Target: GIY-YIG domain-containing protein

Target sequence: MFYLYILQSESTGRFYVGHTEDLENRLLEHNRGESKSTRNRGPWRPVYSETFQNRADAQRREYEIKSKKSSESIKRIIRHQHKS

Starting minibinder sequence: DELTEPQAFLALLDMAVLLRRAVEAVREAEKRGIEVSEKDLKAIKEYYNFLKKAIKALKEGKPAITREEYEKAVAILRAIIKRYKEKLAQ

Predicted complex (target, then binder):
Amino acid sequence: MFYLYILQSESTGRFYVGHTEDLENRLLEHNRGESKSTRNRGPWRPVYSETFQNRADAQRREYEIKSKKSSESIKRIIRHQHKS
Amino acid sequence: DELTEPQAFLALLDMAVLLRRAVEAVREAEKRGIEVSEKDLKAIKEYYNFLKKAIKALKEGKPAITREEYEKAVAILRAIIKRYKEKLAQ
């Protein structure tokens, strides 16, 4: 199972988009490896996720979201997850 | 209810971020000689262990966390972060 996720900076409002298959490594990486993010743009809050059965679909979705040029487009995606 | 798999993943990711922030705030407080509550240290340890178990459950397709458990964890971890960040700012 592959996960696409979006983080939002609480200080700047900027978005980070990523994907992972390795939940344990990725979740623990955010615990151990984000010292530089607290320097300039932290803290980061997870605001959105999607799941996929294969890596290619998660990567395609990540690239699709990253191609958006405005935070408003990303906010629209995030708001859509709250509608069933 | 039950959280969907994406919602559970998001909850666990949020908890991981909050745990890191709580540990960092506590460590900085200790470095400056600010007293750190034993209750806060115990809560951080307990939520770290909870997170590890929840990640394993999610990987196995099992229920990882309830909405109530997530909301409680967020409230406690944010309170710890706020407590020590306020003391550090003085």

All structures and binding outcomes here are computed predictions of the interface, and none has been checked by experiment.

## Design 1: Leu10Gln

Leu10Gln puts a polar side chain in the binder's first helix. The starting design, which is the incumbent, has no reliable placement on the target, so Leu10 has no known partners. The change is predicted to impair binding. Placement stays uncertain, leaving no contacts to explain why.

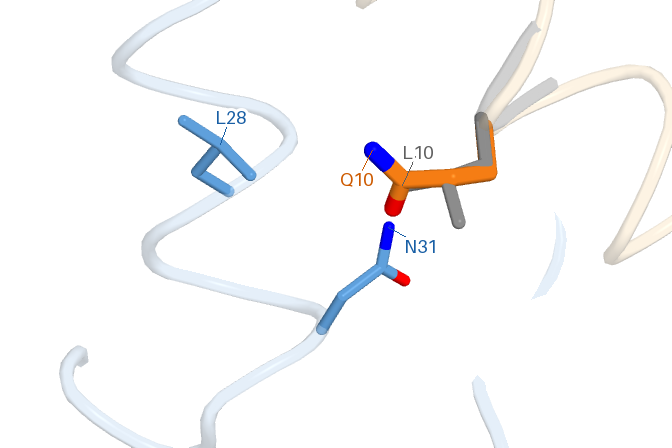
Leu10Gln near target Leu28 and Asn31, with the old binder overlaid on the new pose, the old side chain gray, the new one orange and target residues blue. Dashes in these pictures mark polar contacts in a single prediction; a bond that most other predictions lack is treated as absent in the text.

## Design 2: Arg21Lys, Ile55Trp, Arg78Asn

Each binder helix takes one change, at a residue with no assignable contacts. Together they are predicted to impair binding. This design does not dock convincingly either, and no single change can be blamed.

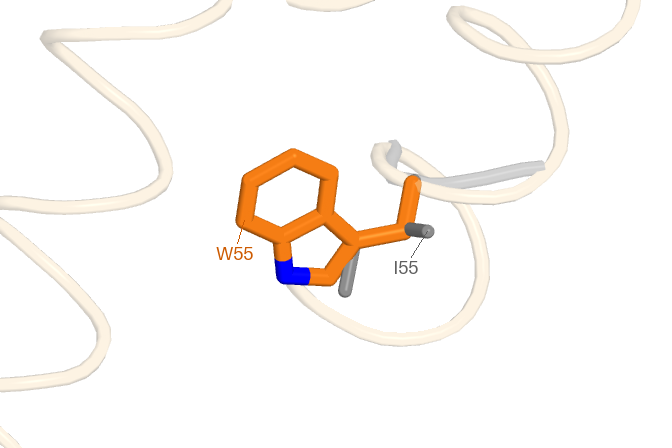
Ile55Trp, with the old binder overlaid on the new pose and no target residue near enough to draw.

## Design 3: Phe9Ile, Leu10Phe, Leu58Phe

Three hydrophobic binder residues, their partners unknown, change size and shape. The set is predicted to impair binding, and no dependable pose emerges to suggest a cause.

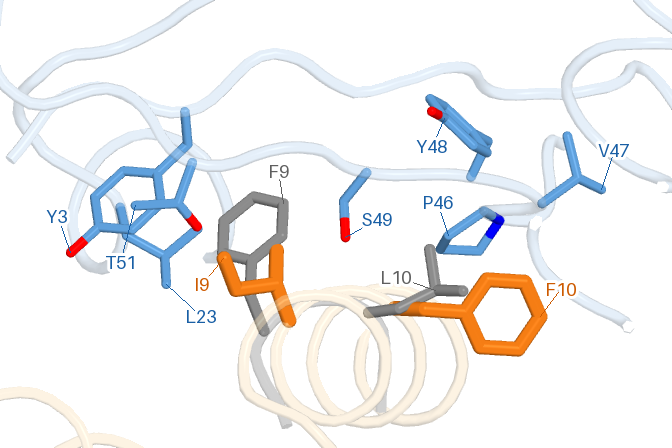
Phe9Ile and Leu10Phe, with target Tyr3, Leu23, Pro46 to Ser49 and Thr51.

## Design 4: Leu10Asn

Binder Leu10, still without defined contacts, becomes a small amide. Asparagine is predicted to impair binding. The pose remains unresolved, but two setbacks with amides suggest that this position prefers a nonpolar side chain.

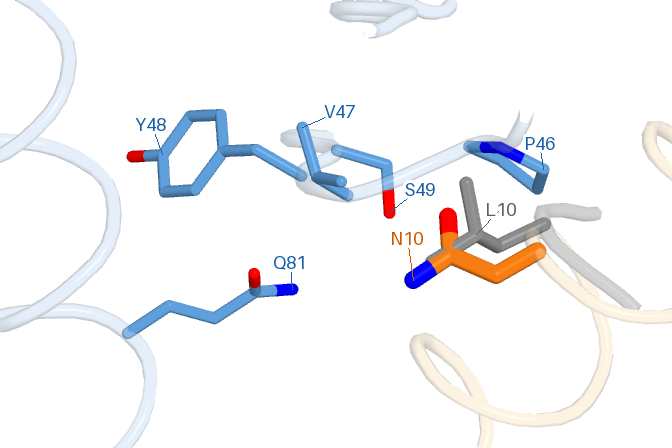
Leu10Asn, with target Pro46 to Ser49 and Gln81.

## Design 5: Arg78Val

Valine replaces Arg78, a charged residue with no known partner in the binder's third helix. Predicted binding is essentially unchanged, and docking is still uncertain. The incumbent stays.

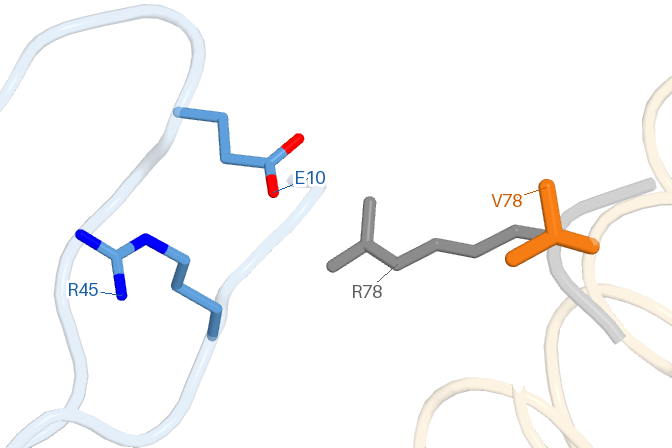
Arg78Val, with target Glu10 and Arg45.

## Design 6: Gln7Glu, Leu12Ile

The binder's first helix gains a negative charge and a beta-branched side chain, at positions whose contacts are undefined. The pair is predicted to impair binding. Without a trustworthy pose, the reason is unclear.

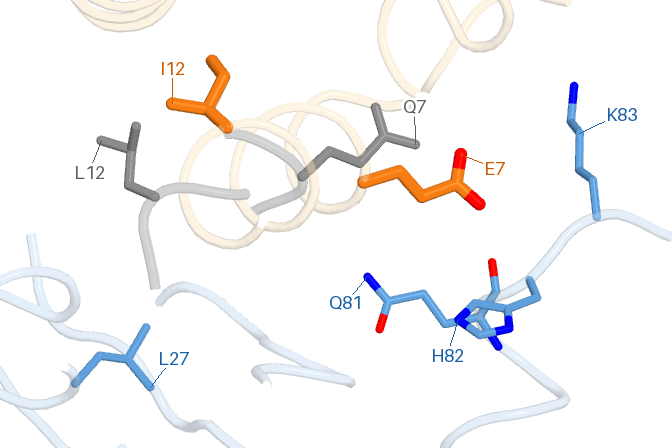
Gln7Glu and Leu12Ile, with target Leu27, Gln81, His82 and Lys83.

## Design 7: Pro6Ala, Asp14Arg

These changes remove a proline and reverse a charge in the binder's first helix, where neither old residue has established contacts. They are predicted to improve binding, and this design becomes the incumbent.

The binder now has a well-defined pose. Ala6 makes a backbone hydrogen bond to target Ser49 and rests against Glu50, while Arg14 lies on target Pro46 and hydrogen-bonds to its backbone. Alanine has the backbone NH that proline lacks, and arginine offers long-reaching donors, so either or both may fasten the helix to this strand.

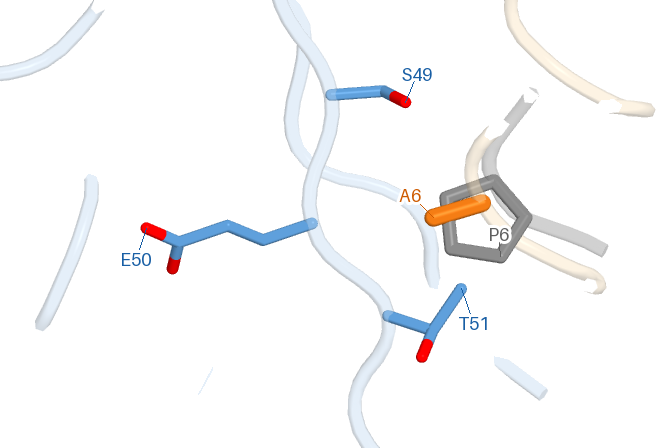
Pro6Ala, with target Ser49, Glu50 and Thr51.

## Design 8: Phe9Leu, Arg20Asp, Lys59Tyr

In the incumbent, Phe9 nestles among target Tyr3, Tyr5, Thr20, Leu23 and Ser49. Binder Arg20 hydrogen-bonds to the backbone of target His30, and binder Lys59 forms a salt bridge with target Glu24. Replacing all three is predicted to impair binding severely. The defined pose is lost, plausibly because an aromatic anchor and two polar links go at once.

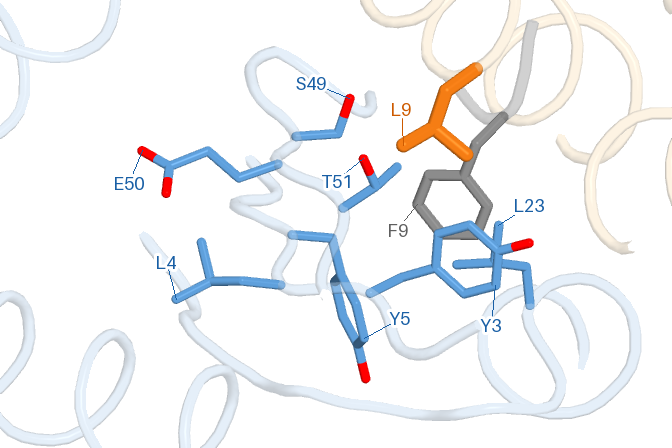
Phe9Leu, with target residues including Tyr3, Tyr5, Leu23 and Ser49.

## Design 9: Arg20Lys

Binder Arg20, bonded to the backbone of target His30, now changes alone and keeps its charge. Lysine is predicted to improve binding and is carried forward. It forms a salt bridge with target Glu34, while binder Tyr48 gains contact with target Leu28. The benefit may come from the charge pairing, a closer fit of the second helix, or both.

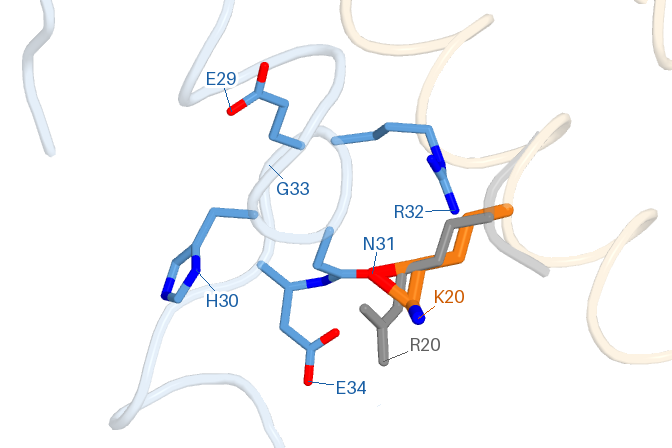
Arg20Lys, with target Glu29 through Glu34.

## Design 10: Glu5Pro, Val23Arg, Glu35Pro

Binder Glu5 touches target Met1, Tyr3 and Thr51, with a hydrogen bond to Tyr3. Binder Val23 and the loop residue Glu35 make no lasting target contact. The combination is predicted to improve binding and becomes the incumbent.

Pro5 only grazes target Tyr3 and Thr51, and the other two new residues remain unengaged. Target Ser49 now lies against binder Ala6 instead of Phe9, which picks up target Leu27. These contacts do not clearly explain the gain, though the prolines might stiffen the helix start and the loop.

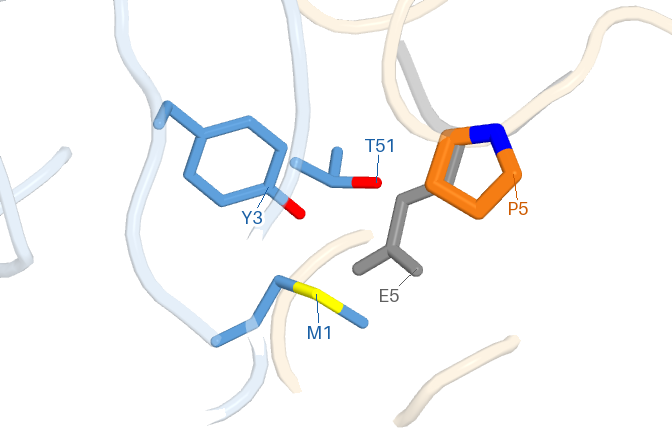
Glu5Pro, with target Met1, Tyr3 and Thr51.

## Design 11: Ala16Ser, Val17Phe, Ile55Thr

Binder Ala16 sits against target Leu27, Val17 against target Pro46, and Ile55 against target Leu23, Glu24, Leu27 and Leu28. The changes are predicted to improve binding, and all three are kept.

Ser16 retains contact with target Leu27 and hydrogen-bonds to its backbone. Phe17 spreads across target Leu7, Trp44 and Pro46, while Thr55 keeps all of isoleucine's partners except Leu28. Binder Tyr48 gains a hydrogen bond to that leucine's backbone, and Phe9 reaches target Arg26. Greater nonpolar burial and new hydrogen bonds probably help, although the contributions cannot be separated.

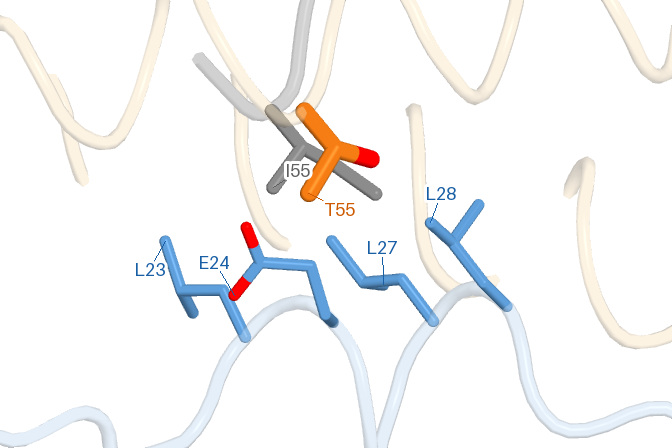
Ile55Thr, with target Leu23, Glu24, Leu27 and Leu28.

## Design 12: Ser16Tyr, Phe17Asp, Thr55Trp

The same binder positions change again: Ser16 and Thr55, which face the target helix around Leu27, and Phe17, which covers target Leu7, Trp44 and Pro46. This design is predicted to impair binding greatly, and it no longer docks reliably. The large rings may crowd the target helix, and aspartate would be costly to bury on a nonpolar patch.

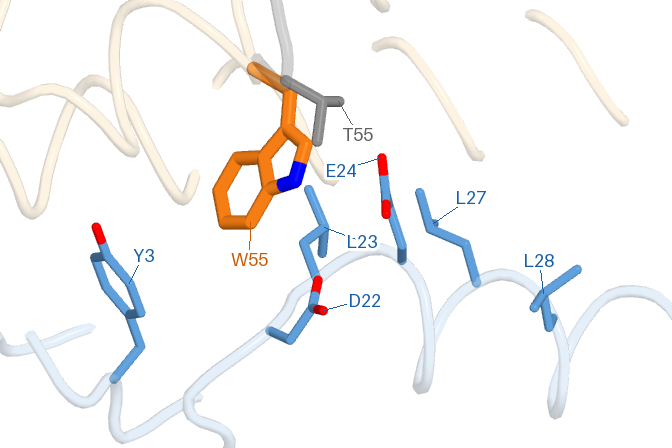
Thr55Trp, with target residues including Leu23, Glu24, Leu27 and Leu28.

## Design 13: Val26Ala, Thr55Val

Binder Val26 has no consistent target partner, while Thr55 meets target Leu23, Glu24 and Leu27. The pair is predicted to leave binding about the same, so the incumbent stays.

Val55 adds target Leu28 and binder Lys20 touches target His30, but binder Phe9 and Leu58 lose target Arg26 and Tyr3, respectively. Valine resembles threonine in shape, suggesting that fit matters more than the hydroxyl at position 55.

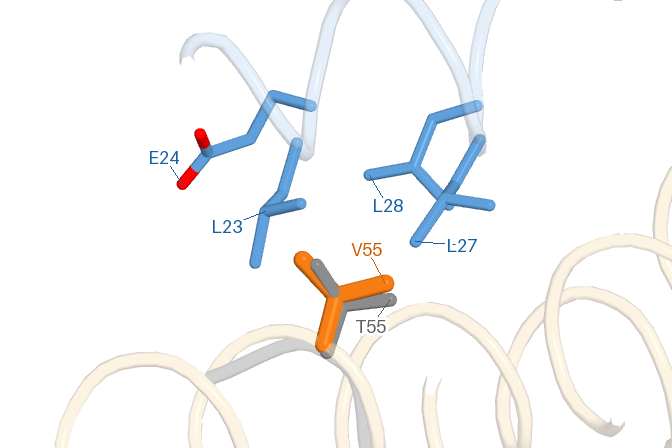
Thr55Val, with target Leu23, Glu24, Leu27 and Leu28.

## Design 14: Arg14Val, Lys59Thr

Binder Arg14 holds target Pro46 through packing and a bond to its backbone. Binder Lys59 lies along target Leu23 and Glu24, pairing with the latter's charge. Shortening both is predicted to impair binding sharply.

Val14 only brushes target Pro46, and Thr59 scarcely reaches target Leu23. Binder Ser16, Tyr48 and Leu58 lose interactions too, so the long basic side chains may help seat both helices.

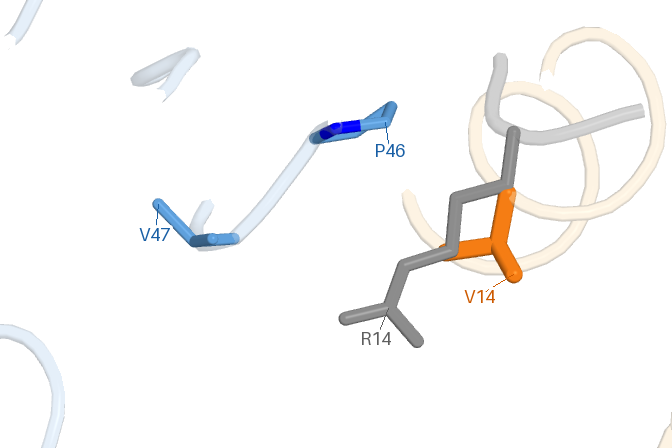
Arg14Val, with target Pro46 and Val47.

## Design 15: Phe9Trp, Arg27Leu, Leu51Phe

Binder Phe9 fills a site lined by target Tyr3, Tyr5, Thr20, Leu23, Arg26 and Leu27. Binder Leu51 touches target Leu28, while binder Arg27 has no stable partner. The changes are predicted to impair binding heavily, and the pose becomes uncertain. Tryptophan may be too large for the site, though it is not tested alone.

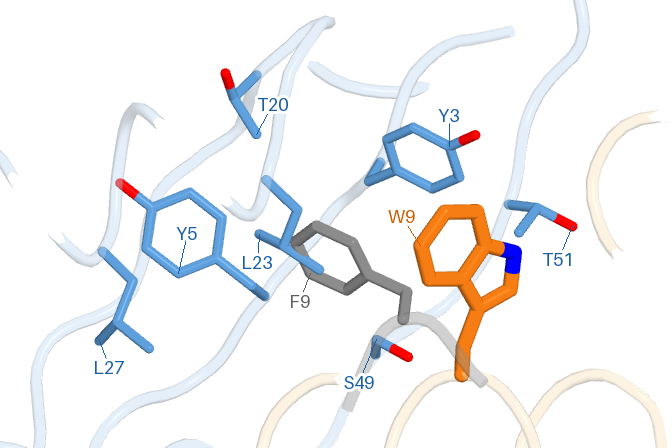
Phe9Trp, with target residues including Tyr3, Tyr5, Thr20, Leu23 and Leu27.

## Design 16: Pro5Leu, Arg14Tyr, Leu51Phe

In the incumbent, Pro5 skims target Tyr3 and Thr51, Arg14 bonds to the backbone of target Pro46, and Leu51 rests on target Leu28. Changing them together is predicted to impair binding.

Leu5 makes only light contact. Tyr14 lies against target Arg45 and Pro46 without the hydrogen bond, and Phe51 shifts to target Leu27 and Asn31. Binder Ser16 also loses its bond to target Leu27. New packing by binder Leu10 and Leu13 apparently fails to offset the lost hydrogen bonds.

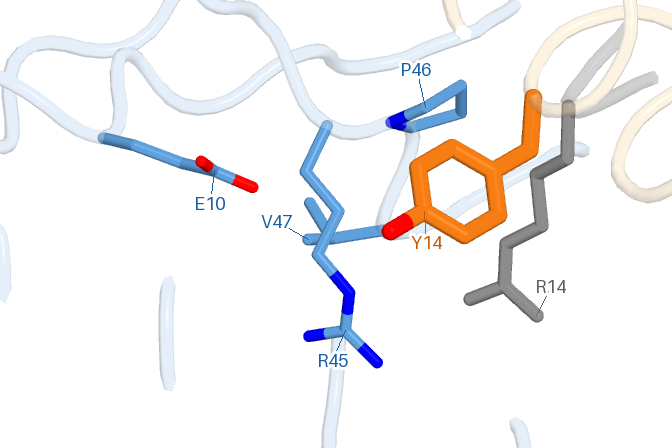
Arg14Tyr, with target Glu10, Arg45, Pro46 and Val47.

## The resulting binder

Design 11 is the best overall, with predicted binding far better than the start. It carries Glu5Pro, Pro6Ala, Asp14Arg, Ala16Ser, Val17Phe, Arg20Lys, Val23Arg, Glu35Pro and Ile55Thr.

Final sequence: DELTPAQAFLALLRMSFLLKRAREAVREAEKRGIPVSEKDLKAIKEYYNFLKKATKALKEGKPAITREEYEKAVAILRAIIKRYKEKLAQ

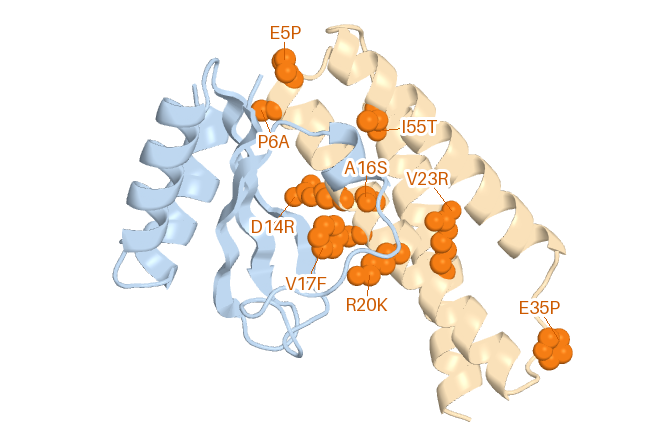
The final complex, with the target pale blue, the binder pale orange and side chains that differ from the start as orange spheres.

## What the target wants

The predictions favor two binder helices covering the target's sheet and its helix from Leu23 to Leu28. On the first binder helix, they favor a small residue at 6, phenylalanine at 9 between the target's sheet and helix, leucines at 10, 12 and 13, and an aromatic ring at 17 beside target Trp44. Hydrogen-bond donors secure this face to the target backbone: a long arginine at 14 and a compact serine at 16. Binder Arg21 pairs with target Glu10. Lysine is preferred to arginine at 20, although its salt bridge is not among the final contacts.

On the second binder helix, Tyr48, Leu51 and Lys52 gather around target Leu28. The predictions favor a modest side chain such as threonine or valine at 55, leucine at 58 against target Tyr3 and Leu23, and lysine at 59 opposite target Glu24.

They disfavor amides at binder position 10. With less certainty, because the changes come in groups, they also disfavor replacing Phe9, removing the basic side chains at 14 and 59, placing aspartate at 17 or 20, and adding bulky rings at 16, 51 or 55.